Student: What surface does this nanobody cover? Its target is an expansin from a PACMAD clade grass.

Target: MSSASADVVATSAPPPPSSAPAPPIGWLRAHATFYGGADASGTMGGACGYGNLYAQGYGSRTAALSTVLFNDGASCGQCYKIACDRKLEPTWCKPGVTVTVTATNFCPPNLELPDGGWCNSQRPHFDMAQPSWEKIGIASRGIIPVIYQRVPCVRRGGVRFMINGHDYFNLVLVTNVGGAGSIKSMDVKSSDSADWMPMARNWGANFHSMAYLSGKMLSFRVTITDGQTLVFTNVVPAGWTFGMTFASNLQFKSSP

Starting nanobody: QVQLQESGGGLVQAGGSLRLSCAASGTTFRILAMGWYRQAPGKERELVAGISRHGDTKYADSVKGRFTISRDNAKNTVYLQMNSLKPEDTAVYYCAVLVLEDIVEQRFRDYWGQGTQVTVSS

Computed backbone of the complex, before any changes:
Amino acid sequence: MSSASADVVATSAPPPPSSAPAPPIGWLRAHATFYGGADASGTMGGACGYGNLYAQGYGSRTAALSTVLFNDGASCGQCYKIACDRKLEPTWCKPGVTVTVTATNFCPPNLELPDGGWCNSQRPHFDMAQPSWEKIGIASRGIIPVIYQRVPCVRRGGVRFMINGHDYFNLVLVTNVGGAGSIKSMDVKSSDSADWMPMARNWGANFHSMAYLSGKMLSFRVTITDGQTLVFTNVVPAGWTFGMTFASNLQFKSSP
Amino acid sequence: QVQLQESGGGLVQAGGSLRLSCAASGTTFRILAMGWYRQAPGKERELVAGISRHGDTKYADSVKGRFTISRDNAKNTVYLQMNSLKPEDTAVYYCAVLVLEDIVEQRFRDYWGQGTQVTVSS
Repeated sequence: MSSASADVVATSAPPPPSSAPAPPIGWLRAHATFYGGADASGTMGGACGYGNLYAQGYGSRTAALSTVLFNDGASCGQCYKIACDRKLEPTWCKPGVTVTVTATNFCPPNLELPDGGWCNSQRPHFDMAQPSWEKIGIASRGIIPVIYQRVPCVRRGGVRFMINGHDYFNLVLVTNVGGAGSIKSMDVKSSDSADWMPMARNWGANFHSMAYLSGKMLSFRVTITDGQTLVFTNVVPAGWTFGMTFASNLQFKSSP
Repeated sequence: QVQLQESGGGLVQAGGSLRLSCAASGTTFRILAMGWYRQAPGKERELVAGISRHGDTKYADSVKGRFTISRDNAKNTVYLQMNSLKPEDTAVYYCAVLVLEDIVEQRFRDYWGQGTQVTVSS
């Protein structure tokens, strides 16, 4: 499982202590570094399980989240609007711009540092894909104070399902999720049963079912973290094989 | 590369017990699921019990209440405790694991043990 590391760990100065004014209503305070290189090629294979972010349609507007934000993978897919906090960093913030990123990876504590570094277990931190960080900060700085808020994810097309695994262990990756962006729960139903079977999170955006599903047409019932539920009836045809991806024609609304 | 070492099979009288073990070695941090399958002569291989990386379990109906799957994450070892054995449980038992081999390309691979014979005499 690939985890993010900041490309720039030696900054010229840390942000000032948090004696600064409170952030605007609805915004929270964090810090942001960047990783993955100028073309974001090093951001692939993150802890959310999306693999190649360009192939999955996530591009370079992505971030790795520190422990308190990542929530053990439950935050995978959710979207954040981020702005550089110019009150704390008047020189290295680009004025008047924000960027919206998708959570795609985990930024772990650096156990070689006494306090675990910027992504320690207590700090809210974004390790952003470099092109996205550069929309709000000046790269020679390396670290900036930010304010952020969760926002609905905007996606083109329908929710997609990729099925991996083997018989009796079906691992389903859910991608292109709008609305809250992150999945609360998921159920599967095969064409030969009326019963919905709950799935469990395996890792990131991957959920598993230990039912025998091969050869059967499959439906998914997906509840996202803002409470919306959609039923993707027969989105997987009976001829499916492990490794295939199936796109639906349904998408979550920006808010319930 | 993942290698599996199975042990614990053998001959036992009906009503008896056996404990199978399967130790995985190699690049094992990406094991997503482990399980036991069995194949009797002339029959298809069937799931006996499976366990996810998080401890979720699944049992074949024919073994529920008699068999218990467990895992020791520190040792990357899966166990199958088989109680109240019946002649119908006679089969070759295989350990299998599902591994994520390439996280970027999302390539998954099965690894299977060599099999261990369990024979239940009446």

Tutor: It covers target strands bearing F169, L171, W203 and H208, plus neighbouring loops that include M44, G51, Y168 and M210. Numbering runs sequentially along each chain, with no antibody scheme. Every structure and outcome here is a computed prediction, not a laboratory measurement.

Student: Does the nanobody bind better with D56→S in CDR2?

Tutor: No, the prediction is worse. Aspartate hydrogen-bonds to the target's H208, while serine only grazes H208 and M210, probably being too short to keep that bond.

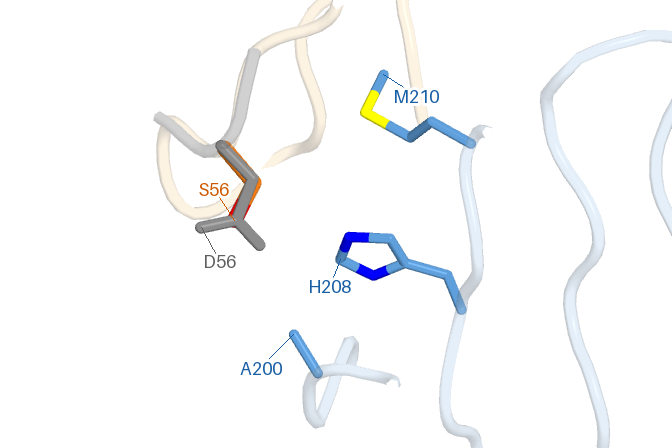
D56→S near target A200, H208 and M210, with the old side chain gray, the new one orange and target residues blue. These views use one predicted model apiece and draw its polar contacts as dashes; the text counts only contacts that most of the models share.

Student: Does D56→T weaken binding?

Tutor: Yes, it is predicted to. Threonine rests against the target's M210 but also gives up the H208 bond. That shared loss suggests the carboxylate matters, so D56 stays.

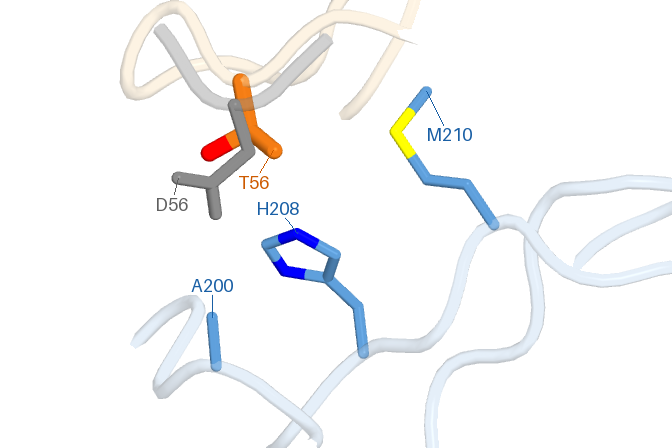
D56→T near target A200, H208 and M210.

Student: Would R53→F, also in CDR2, compromise the hold?

Tutor: Unlikely; the predicted hold stays about the same. Arginine lies against the target's N202 and hydrogen-bonds to its backbone, whereas phenylalanine finds no lasting contact. Those interactions seem dispensable, but with no gain we keep R53.

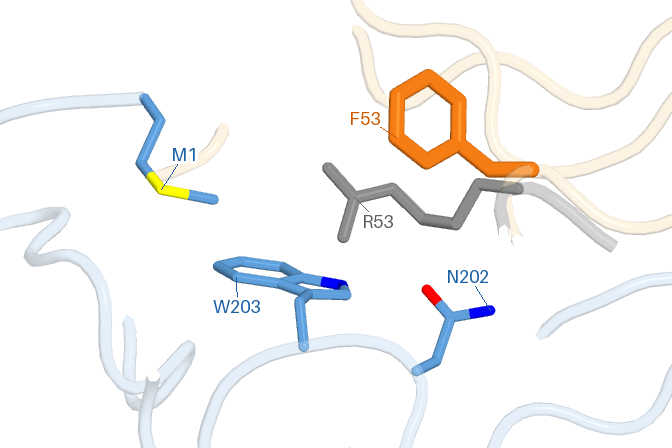
R53→F near target M1, N202 and W203.

Student: What is the verdict on L98→F in CDR3: tighter, looser or the same?

Tutor: Tighter, as modelled. Leucine touches the target's G165 and F169; phenylalanine keeps both and reaches N164, while the binder's L32 now meets F169 too. A broad ring plausibly fills the space over the glycine better. This variant becomes the working design.

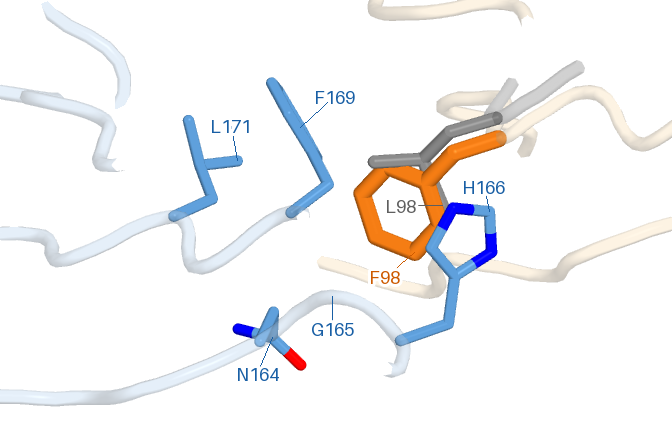
L98→F near target N164, G165, H166, F169 and L171.

Student: Is binding better with R53→V?

Tutor: No, it is expected to be about the same. Valine only brushes the target's N202, without the hydrogen bond, and the binder's I103 loses contact with target M1. Neither loss seems costly, and the working design is unchanged.

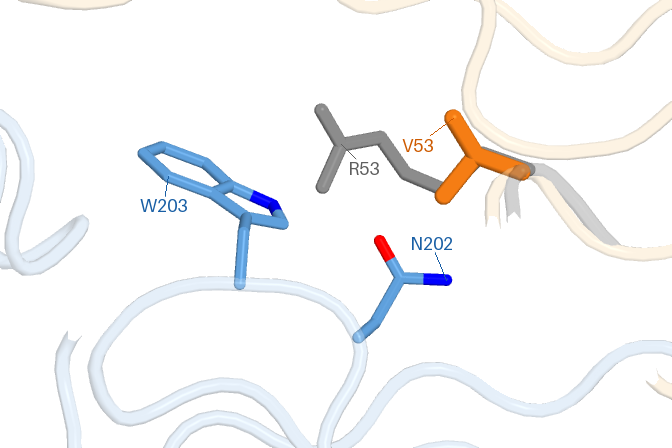
R53→V near target N202 and W203.

Student: Do I51→E and R53→Y in CDR2, together with F108→M in CDR3, weaken binding?

Tutor: Yes, the prediction is weaker. Position 51 scarcely reaches the target's M210 either way, tyrosine loses the N202 contacts, and methionine meets target N164 and L171 as phenylalanine does. The earlier tolerance at 53 points toward the other two, perhaps an awkward charge or a lost ring, but this variant cannot separate them. None is kept.

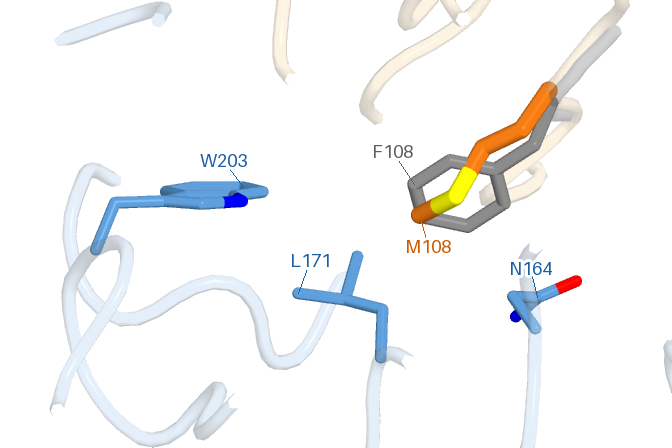
F108→M near target N164, L171 and W203.

Student: Is K58→R in CDR2 likely to loosen the hold?

Tutor: No, the modelled hold is much the same. Lysine lies against the target's M210; arginine adds contact with Y168 and a hydrogen bond to the M210 backbone. Elsewhere, binder D110 bonds to target H166, and binder I103 leaves target M1. The added contacts bring no clear benefit, so K58 remains.

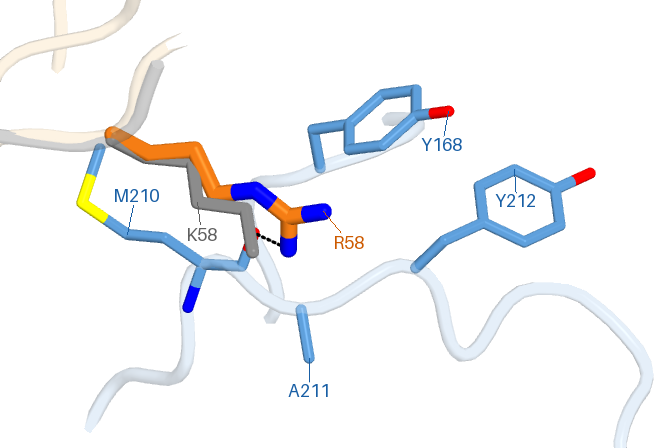
K58→R near target Y168, M210, A211 and Y212.

Student: Tighter, looser or the same with V104→Y in CDR3?

Tutor: Far looser, by prediction. Yet tyrosine keeps valine's contact with the target's M44 and its backbone-to-backbone hydrogen bond with N52, and binder D110 gains a bond to target H166. The contacts do not explain the drop; the ring may be too bulky beside this loop.

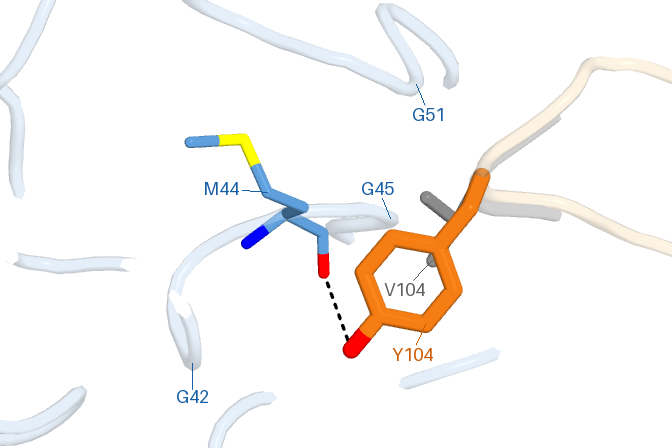
V104→Y near target G42, M44, G45 and G51.

Student: Does it bind better with V104→F?

Tutor: No, the computed result is far worse. Phenylalanine touches the target's M44 and N52 but loses the backbone bond, while the D110 bond appears again. Since tyrosine keeps the backbone bond and still fares badly, size is the likelier common cause. V104 stays.

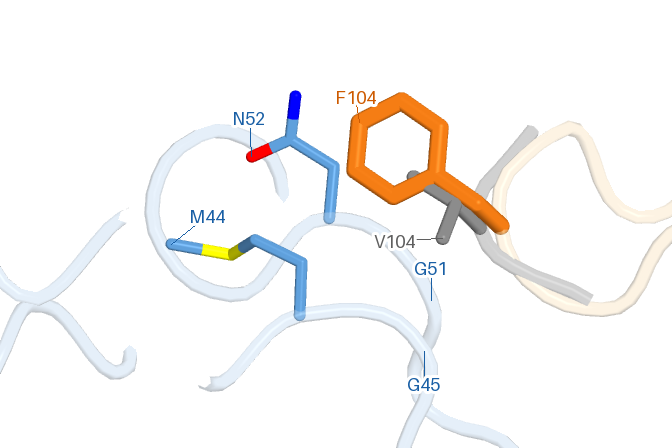
V104→F near target M44, G45, G51 and N52.

Student: Does Q106→D in CDR3 weaken binding?

Tutor: Yes, greatly, in the prediction. Glutamine hydrogen-bonds to the target's Q56 and G49 backbone and lies against G51 and M162. Aspartate only skims these and their neighbours. It probably places a charge in partly nonpolar surroundings without reaching a partner, and we leave it behind.

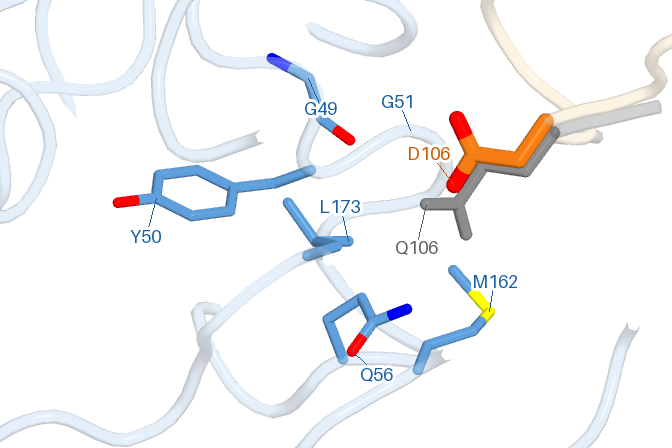
Q106→D near target G49, Y50, G51, Q56, M162 and L173.

Student: Would Q106→L compromise the hold?

Tutor: Unlikely; the hold is predicted to tighten. Leucine gives up glutamine's hydrogen bonds but nestles against the target's Y50, G51 and M162. Aspartate loses those bonds too, so the difference seems to be that this site rewards close hydrophobic packing. L106 joins the working design.

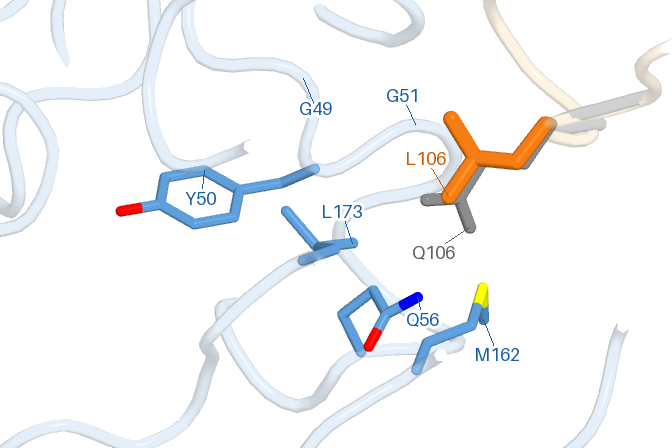
Q106→L near target G49, Y50, G51, Q56, M162 and L173.

Student: What is the verdict on L32→P in CDR1, H54→I in CDR2 and D110→F in CDR3 together?

Tutor: Predicted binding is tighter. Proline extends leucine's contact with the target's F169 to L171 and W203, and its backbone hydrogen-bonds to N202. Isoleucine trades histidine's bonds to the target's R201 and N202 backbone for contact with H208. Phenylalanine sits against target H166, as aspartate does.

Elsewhere, binder R30 meets target W203, binder S52 bonds to target H208, and binder K58 reaches target Y168. The binder's Y37 loses its bond to the target's D167 backbone, while its F98 and I103 leave target H166 and W203, respectively. Better nonpolar coverage may explain the gain, though no single substitution can take credit. All three enter the working design.

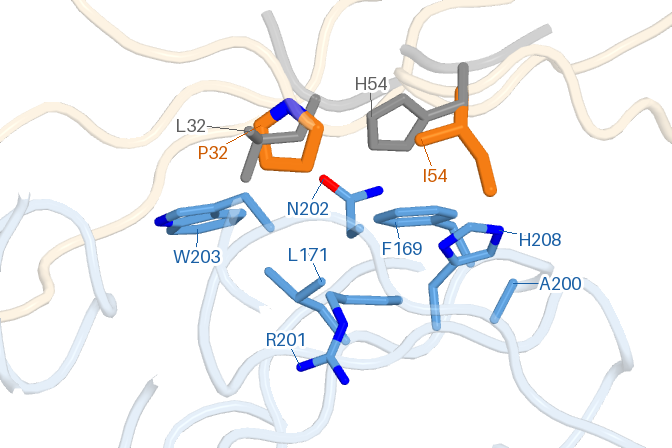
L32→P and H54→I near target F169, L171, A200, R201, N202, W203 and H208.

Student: Is binding improved by T57→V in CDR2?

Tutor: No, it is modelled as about the same. Both similarly shaped side chains hardly reach the target's M210, so swapping a hydroxyl for a methyl probably changes little at the interface. T57 stays.

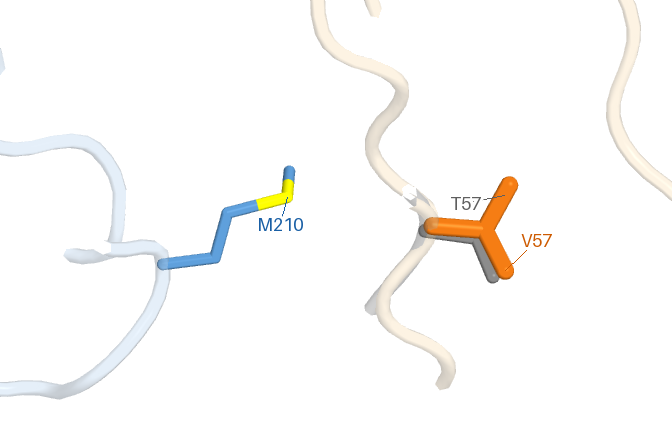
T57→V near target M210.

Student: Does R53→N weaken it?

Tutor: No, predicted binding looks unaffected. Asparagine preserves arginine's contacts with the target's N202 and adds a hydrogen bond to its side chain. Adding a bond here seems to matter as little as removing one, so we keep arginine.

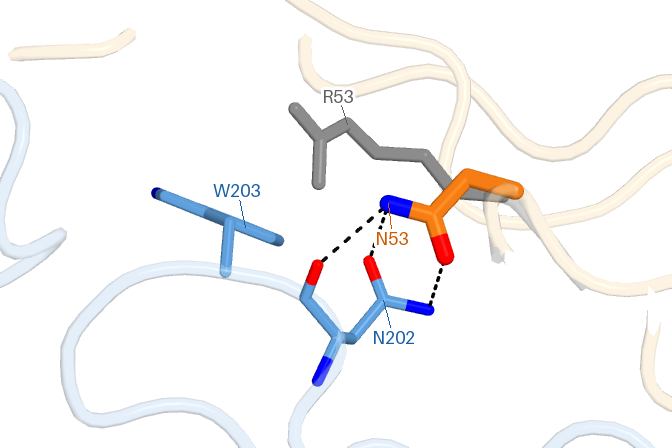
R53→N near target N202 and W203.

Student: Would G50→L in CDR2, with K58→R and F98→Y, compromise the hold?

Tutor: Unlikely; the computed hold is about the same. Glycine is at the fringe of the target's M210, whereas leucine contacts Y168, F169 and M210. Arginine and tyrosine keep their predecessors' contacts and add hydrogen bonds to the target backbone at M210 and G165, respectively. The effects could be small or could cancel; the contacts cannot tell us. None carries forward.

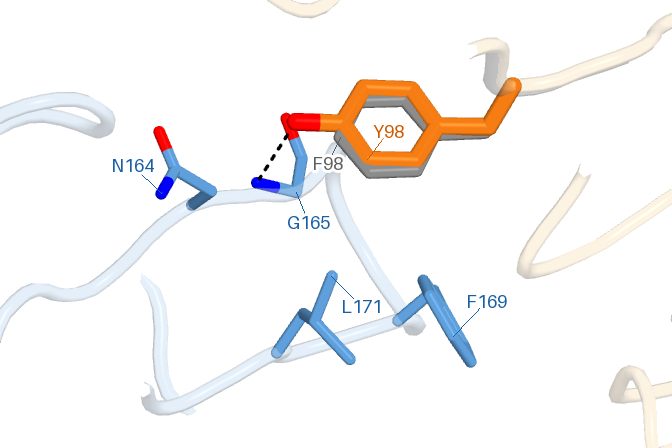
F98→Y near target N164, G165, F169 and L171.

Student: And G50→N: tighter, looser or the same?

Tutor: The same, as predicted. Unlike glycine, asparagine hydrogen-bonds to the target's Y168 backbone and rests against M210, and binder F98 regains target H166. The new bond may only repay the cost of shedding water. G50 stays.

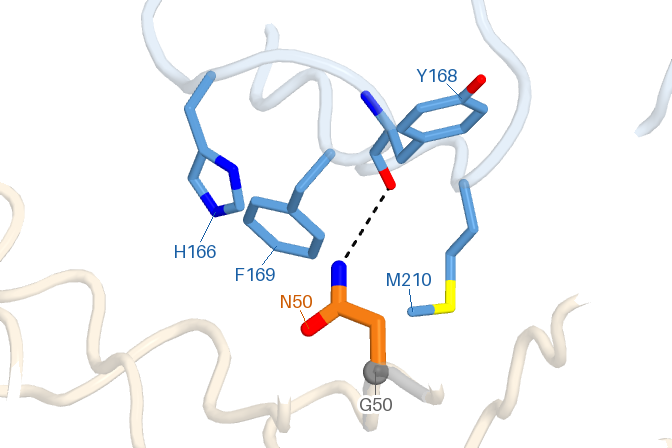
G50→N near target H166, Y168, F169 and M210.

Student: Which design is best overall?

Tutor: The working design with L32→P, H54→I, L98→F, Q106→L and D110→F. It is predicted to bind far better than the start, with a confidently modelled interface.

Its sequence: QVQLQESGGGLVQAGGSLRLSCAASGTTFRIPAMGWYRQAPGKERELVAGISRIGDTKYADSVKGRFTISRDNAKNTVYLQMNSLKPEDTAVYYCAVFVLEDIVELRFRFYWGQGTQVTVSS

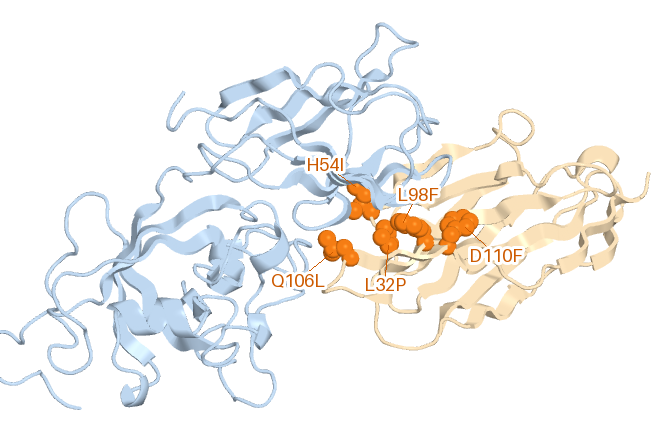
The final complex, with the target pale blue, the binder pale orange and side chains that differ from the start as orange spheres.

Student: So what does this target want from a binder?

Tutor: The predictions favor hydrophobic packing around a few polar anchors. In CDR3, they favor an aromatic ring at 98 over the target's N164, G165 and F169, leucine at 106 against its Y50, G51 and M162, and compact valine at 104 beside its M44 and N52. The binder's P32, I54 and F110 are supported as a set, covering the target's F169, L171, W203, H208 and H166. Binder F108 also covers target L171 and W203, though it is never tested alone. In CDR2, aspartate at 56 is preferred as a partner for target H208.

They argue against aromatic bulk at binder position 104, aspartate at 106, and serine or threonine at 56. Binder positions 50, 53, 57 and 58 tolerate the single substitutions tried, and extra hydrogen bonds at 50, 53 or 58 bring no predicted gain.